A minibinder against a Fionnbharthvirus minor tail protein

The starting design was an 81-residue minibinder that laid a short strand beside a strand of its target, the Fionnbharthvirus minor tail protein, and set a loop and two helices against the target's helices. All structures and outcomes here were computed, so they reflect a model's picture of the interface rather than any experiment.

Target sequence: MNRIVLSHDELNAGARALDAHLAEGVTAYGALVAAVAAVNRVRSEVADPAEGELRMSPMGTWAQRQGGRWVLMFPSSNEKVYGCDEQVASWPVVGNANAGEQQ

Starting design: SPSLVIDLDLDPGNVTPEDAARLLAAILVYLGLTGPERDRYFRVFRDFLAETDPDYARAVTDDEIRARFDAAVREAEEAAA

The predicted pose of the binder on its target:
Amino acid sequence: MNRIVLSHDELNAGARALDAHLAEGVTAYGALVAAVAAVNRVRSEVADPAEGELRMSPMGTWAQRQGGRWVLMFPSSNEKVYGCDEQVASWPVVGNANAGEQQ
Amino acid sequence: SPSLVIDLDLDPGNVTPEDAARLLAAILVYLGLTGPERDRYFRVFRDFLAETDPDYARAVTDDEIRARFDAAVREAEEAAA
Repeated sequence: MNRIVLSHDELNAGARALDAHLAEGVTAYGALVAAVAAVNRVRSEVADPAEGELRMSPMGTWAQRQGGRWVLMFPSSNEKVYGCDEQVASWPVVGNANAGEQQ
Repeated sequence: SPSLVIDLDLDPGNVTPEDAARLLAAILVYLGLTGPERDRYFRVFRDFLAETDPDYARAVTDDEIRARFDAAVREAEEAAA
């Protein structure tokens, strides 16, 4: 587990999200979740996963990075759903759908 | 350098009390908040604990929760120095 440094941009995004949600009367939990999500959005802009990146949950759900989103594919159905970065964050990288493209 | 060094493992799907305290403290220090705003952020942390772990929140005093929050603020202040 790597420890993570918060940048000024991350802290600013977190603070704005926290205060905006608290002003709207959202619960403390909800406001903090929104703040963490805002921090993570800034982080993902810096270390954005590659287009086509594949991850797989321990339960066998696939995620593929497409157009700035995670497309989730379940082995028990052909249903596609979109996942957020938070769902997929802990899933190991297993490859890239675009791997094998030549020069 | 300009970045506040705080060691956070941030997961919006699993925001722990430690994550909450450290993030609130980091924001406090970054914005230079004092007095009433610091108290407001303490109340956010206390409310977070009551919402996510009510048995713990009932078992501990406000002073204990304040001490836990103040430790996170002290950690953030040291990281910013």

The binder's L4 paired backbones with target L6, and its loop residues L10, P12 and V15 covered a hydrophobic stretch around target V33, V36 and V39. From the first helix, L23 met target V36 and L24 met target L32. The second helix placed R40 by target D19, F48 against target Y29 and L32, and E51 beside target A28 and Y29. Every substitution below was in the binder.

1. V5→D left computed binding about the same. This strand valine had rested against target V5, whereas the aspartate only grazed target R3 and I4. That hydrophobic contact seemed dispensable, and the starting design remained the running best.

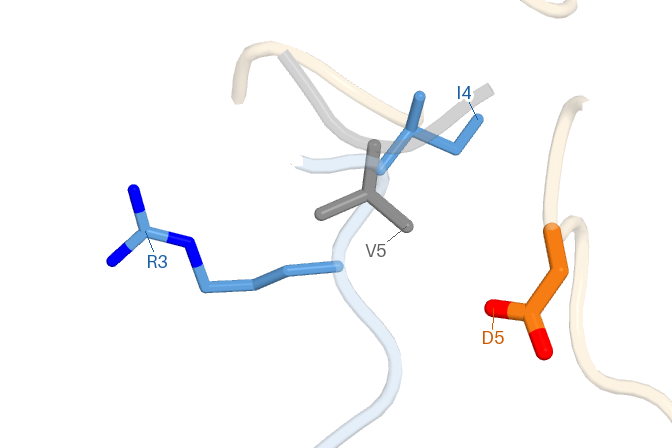
V5→D near target R3 and I4, with the old binder overlaid on the new pose, the old side chain gray, the new one orange and target residues blue. Here and below, any dashes link polar atoms that lie close in one sampled model; the discussion ignores those that don't recur across predictions.

2. With E51→W, computed binding hardly moved. The second-helix glutamate had hydrogen-bonded to the backbone of target A28 and Y29. Tryptophan gave up those bonds and lay against Y29, while binder V44 reached target L32. The new packing may have offset the loss, but E51 stayed.

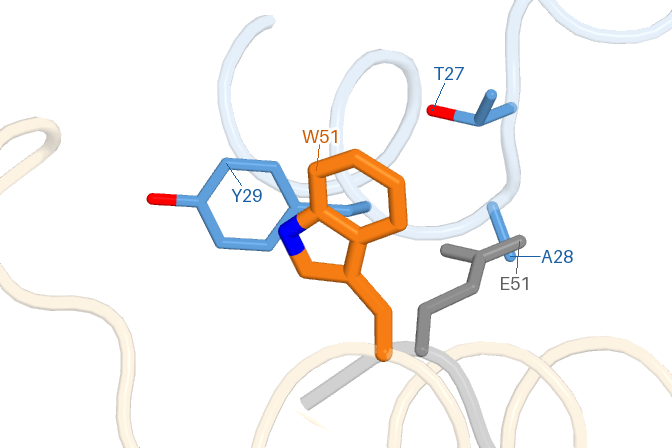
E51→W beside target T27, A28 and Y29.

3. R40→K also made no real difference to computed binding. Arginine had formed a salt bridge from the second helix to target D19, which the shorter lysine scarcely reached. The bridge apparently contributed little, and the substitution was not kept.

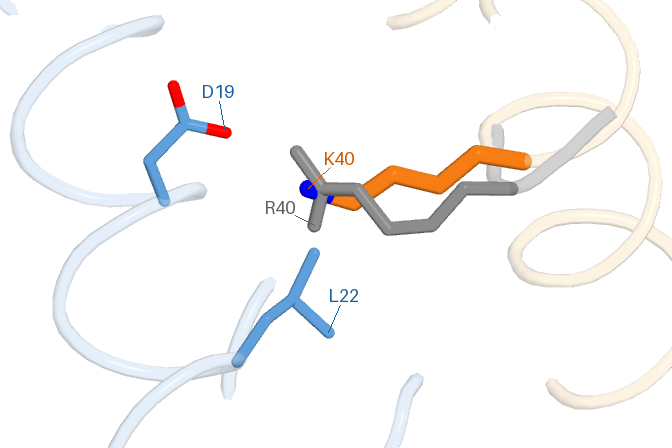
R40→K near target D19 and L22.

4. S3→D + V44→I raised computed binding. Just before the binder's strand, serine had only brushed the target, whereas aspartate settled against target V5 and S7. In the second helix, the larger isoleucine kept valine's contact with target L22. Either could have been responsible, and both entered the running best.

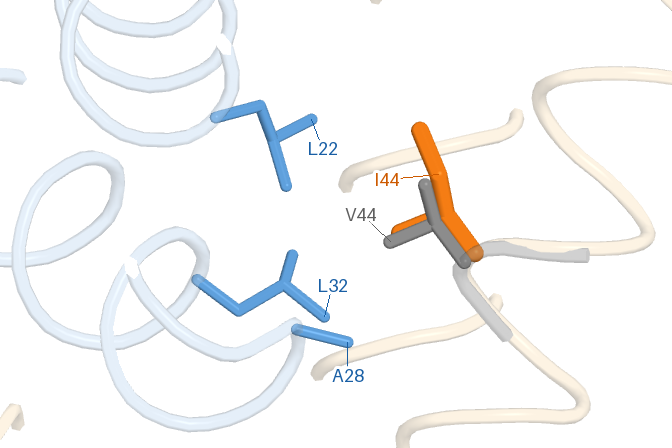
V44→I among target L22, A28 and L32.

5. After D7→R, computed binding was essentially unchanged. Both side chains at this strand position made only glancing contact around target R3 and I4, which may explain why reversing the charge mattered so little. D7 was retained.

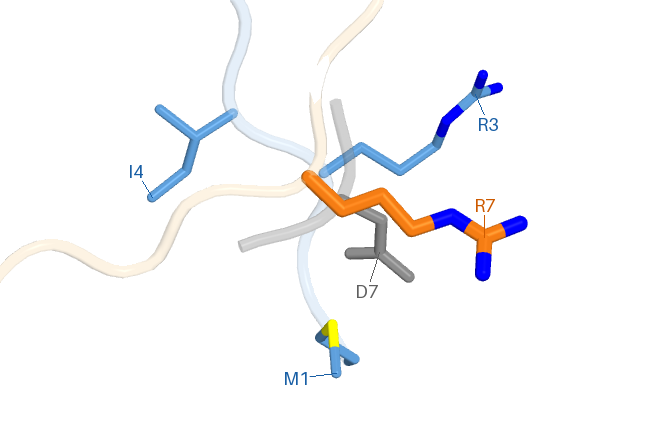
D7→R near target M1, R3 and I4, with the old binder overlaid on the new pose.

6. L23→K + I44→L sent computed binding sharply down, and the model could no longer place the binder reliably. L23 had sat against target A35 and V36, and I44 against target L22. A charge on that hydrophobic surface was a plausible cause, though the reshaped side chain at 44 could not be excluded. Both were dropped.

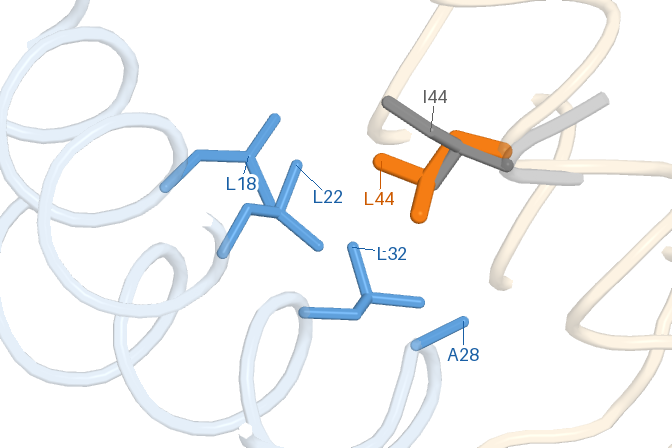
I44→L with target L18, L22, A28 and L32.

7. Computed binding fell steeply with L24→W + E51→A, again leaving no trustworthy pose. L24 had touched target L32, where tryptophan may have been too bulky, and alanine could not make E51's hydrogen bonds. Losing those bonds had been tolerated in variant 2, which cast suspicion on position 24 without proving it. Neither was kept.

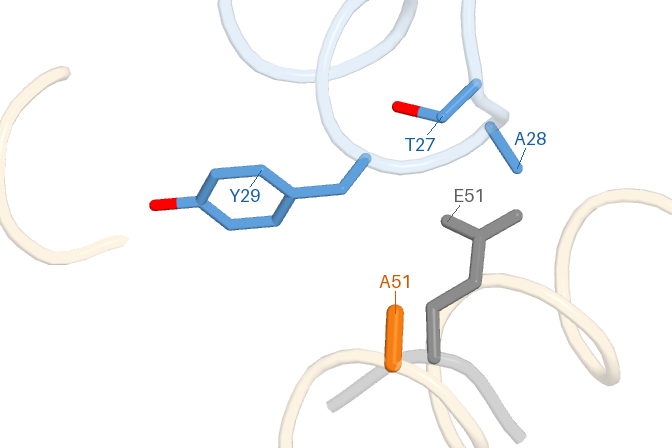
E51→A beside target T27, A28 and Y29.

8. F48→W brought a large drop in computed binding. Tryptophan kept phenylalanine's contacts with target Y29 and L32 and added A28, but the binder shifted. Its L10 lost target V36 and V39, and its V15 lost target V33. The bigger ring seemed to dislodge the loop, so F48 stayed.

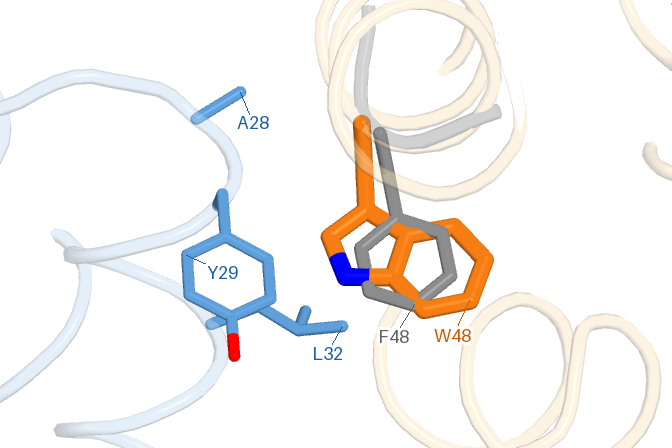
F48→W against target A28, Y29 and L32, with the old binder overlaid on the new pose.

9. With V15→L, computed binding went up. This loop valine had reached only target V33, while leucine spanned L32, V33 and V36. The strand pairing also grew, with binder L8 forming a backbone hydrogen bond to target N2. The longer side chain probably filled the hydrophobic patch better, and it joined the running best.

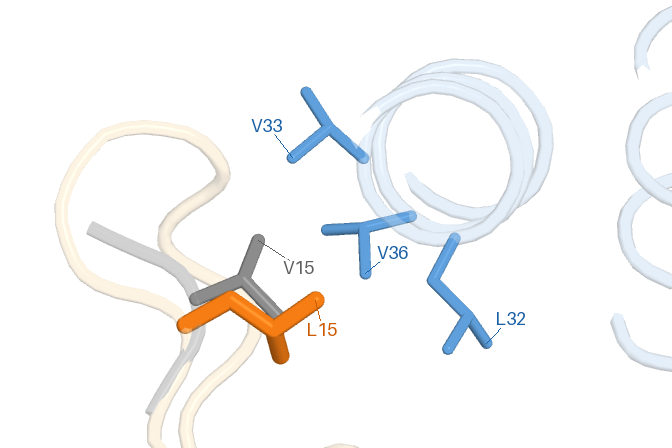
V15→L against target L32, V33 and V36.

10. I44→V + E51→Y lowered computed binding. Valine still touched target L22 and L32 and added A28. Tyrosine lay against target Y29 without glutamate's hydrogen bonds, and the backbone bond from binder L8 to target N2 disappeared. Since an aromatic at 51 had been tolerated earlier, the cause remained unclear, and both were discarded.

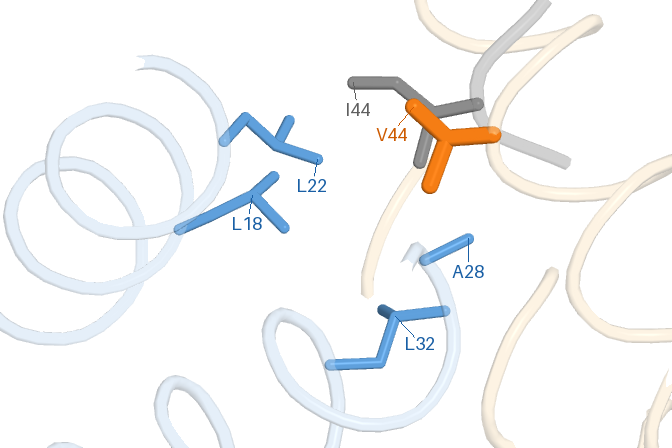
I44→V among target L18, L22, A28 and L32.

11. Computed binding declined with L4→I. Isoleucine preserved the strand's backbone bond to target L6 and added contact with target L11, so the contacts did not explain the decline. Leucine stayed.

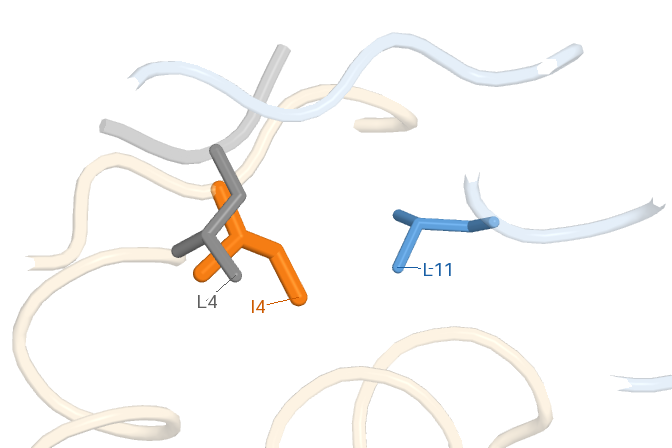
L4→I near target L11, with the old binder overlaid on the new pose.

12. L4→V likewise took computed binding down. Valine held the bond to target L6 and touched target L11, but binder D3 lost target V5 and S7, and binder L8 lost target I4. The smaller side chain may have altered how the strand sat, and it was not adopted.

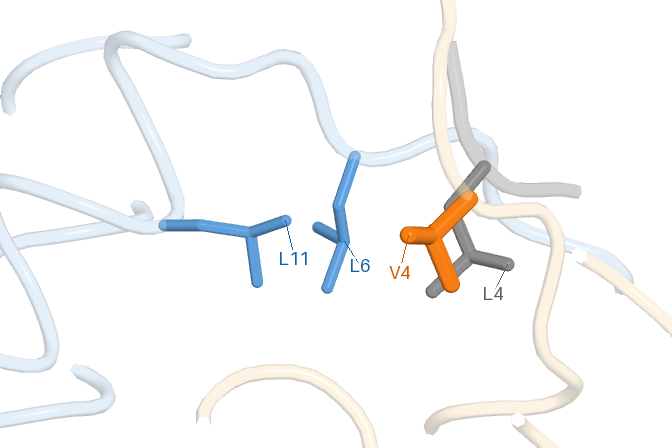
L4→V beside target L6 and L11.

13. For L31→T, computed binding held roughly level. This first-helix leucine had leaned on target H8, while threonine found no lasting partner. The contact appeared peripheral, though L31 was retained.

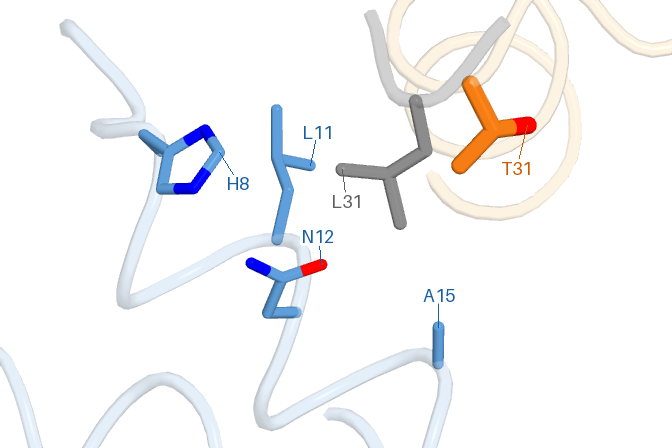
L31→T near target H8, L11, N12 and A15.

14. F48→R reduced computed binding. Arginine still lay against target Y29 and L32, but despite gains elsewhere, binder E51 lost its packing with target T27 and A28, and binder L15 lost target V33. A flexible, charged chain was probably a poor stand-in for the phenyl ring, which remained.

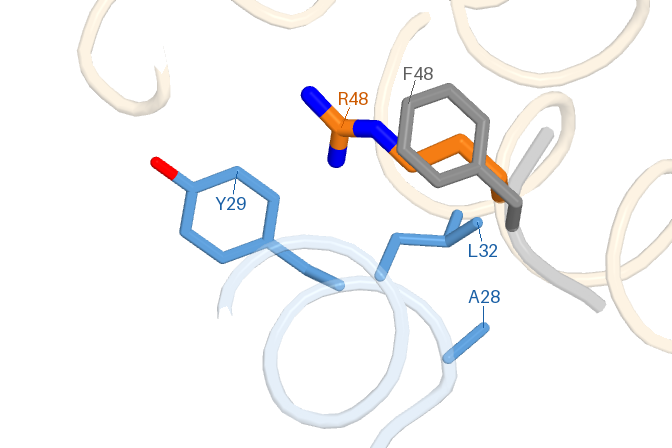
F48→R against target A28, Y29 and L32.

15. Computed binding went down with R22→W. Neither side chain at this first-helix position touched the target consistently. Binder D3, L8 and L10 each lost a contact, suggesting an indirect effect with no evident mechanism. The running best kept R22.

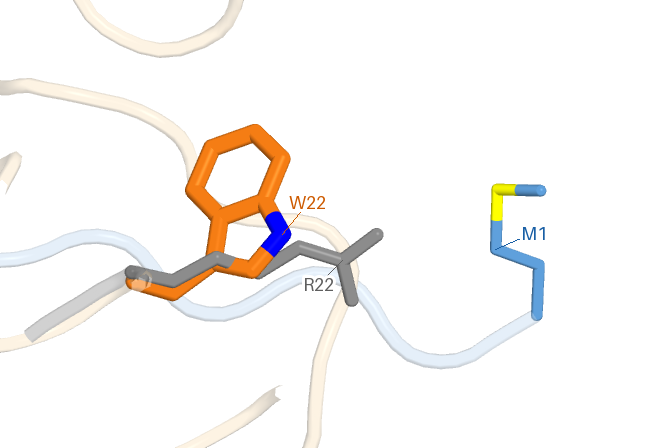
R22→W, shown with target M1.

16. P12→W weakened computed binding. The loop proline had rested on target V36, whereas tryptophan reached toward target V33, Y82, G83 and C84, and binder L10 also lost V36. Proline's compact, rigid ring may have helped hold the loop on that valine, and it stayed.

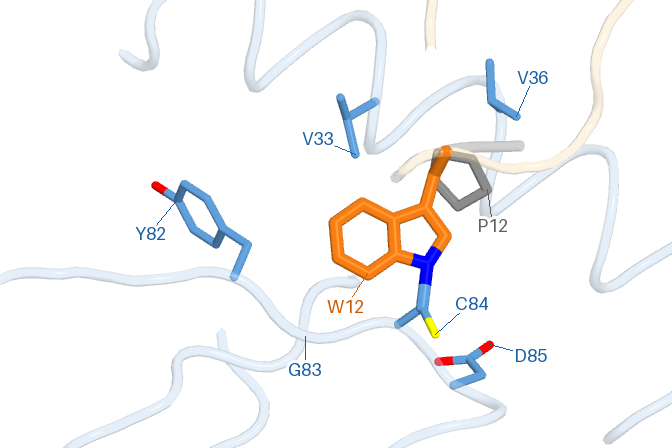
P12→W among target V33, V36 and Y82 to D85, with the old binder overlaid on the new pose.

17. Under L4→F, computed binding dropped. Phenylalanine kept the bond to target L6 and touched target L11, but binder I6 lost target L6, and binder L8 lost both target I4 and its backbone bond to target N2. The ring may have unsettled the strand pairing, so it was set aside.

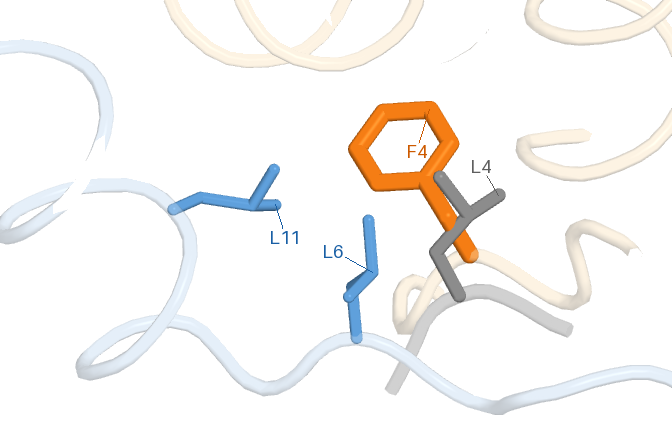
L4→F beside target L6 and L11.

18. L4→I + D9→N left computed binding near the running best. Isoleucine again bonded through its backbone to target L6, this time without the L11 contact, and asparagine in the loop skimmed target N2 just as aspartate had. D9→N may have offset the loss in variant 11, though the contacts did not show how. Neither was carried forward.

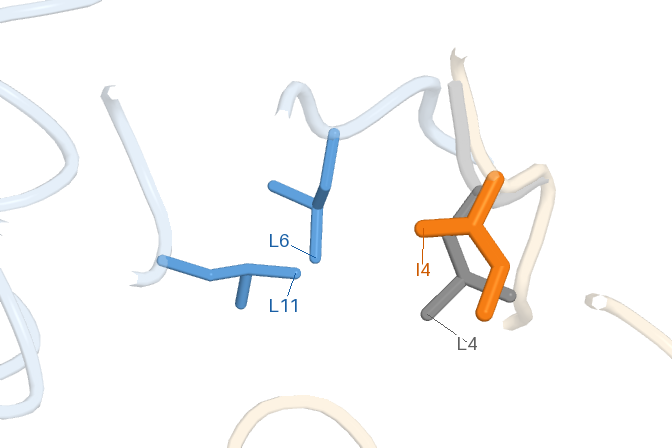
L4→I beside target L6 and L11.

19. Y30→Q increased computed binding. The first-helix tyrosine had touched target L11, and glutamine kept that contact while adding target H8. A slimmer, flexible polar side chain may have suited this partly polar surface better, and the variant became the running best.

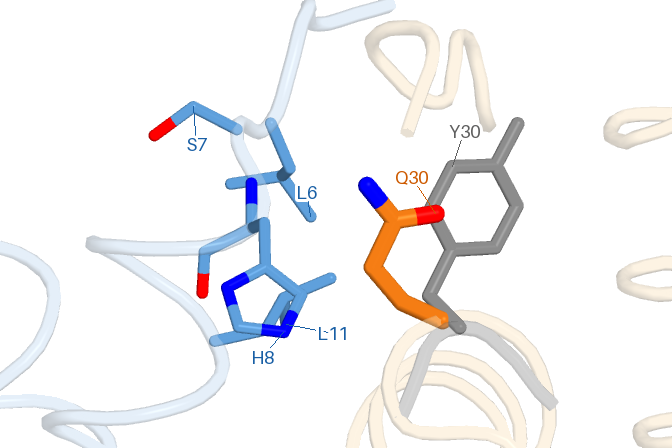
Y30→Q near target L6, S7, H8 and L11.

That variant was the overall best, carrying S3→D + V15→L + Y30→Q + V44→I. Its computed binding was far above that of the starting design, and its interface was predicted with confidence.

Final design: SPDLVIDLDLDPGNLTPEDAARLLAAILVQLGLTGPERDRYFRIFRDFLAETDPDYARAVTDDEIRARFDAAVREAEEAAA

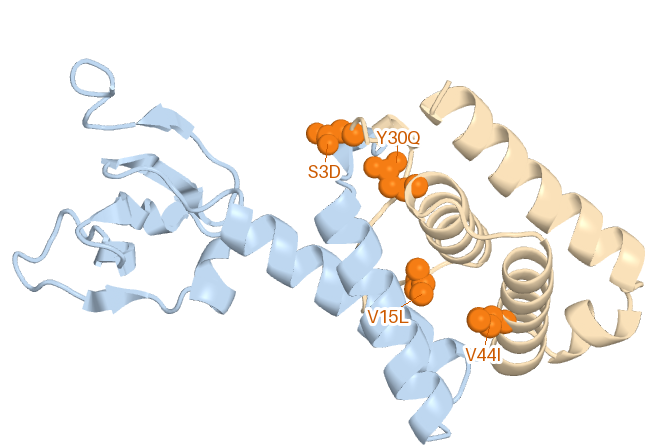
The final complex, with the target pale blue, the binder pale orange and the side chains that differ from the start as orange spheres.

For this target, the predictions favored a paired strand alongside closely fitted hydrophobic packing. Binder L4, I6 and L8 bonded through their backbones to target L6, I4 and N2, and no replacement at position 4 bettered leucine. Binder L10, P12, L15, L23, L24, I44 and F48 covered the surface formed by target L22, Y29, L32, V33, V36 and V39. Here the model preferred proline at 12, leucine over valine at 15 and phenylalanine at 48. It also preferred glutamine to tyrosine at 30, beside target H8 and L11, while D3 and I44 earned their places only as a pair. Binder positions 5, 7, 31, 40 and 51 each tolerated a substitution.

The predictions argued against tryptophan at binder positions 12, 22 and 48, and against arginine at 48. Lysine at 23 and tryptophan at 24 also looked best avoided, although each had been tried only alongside another substitution.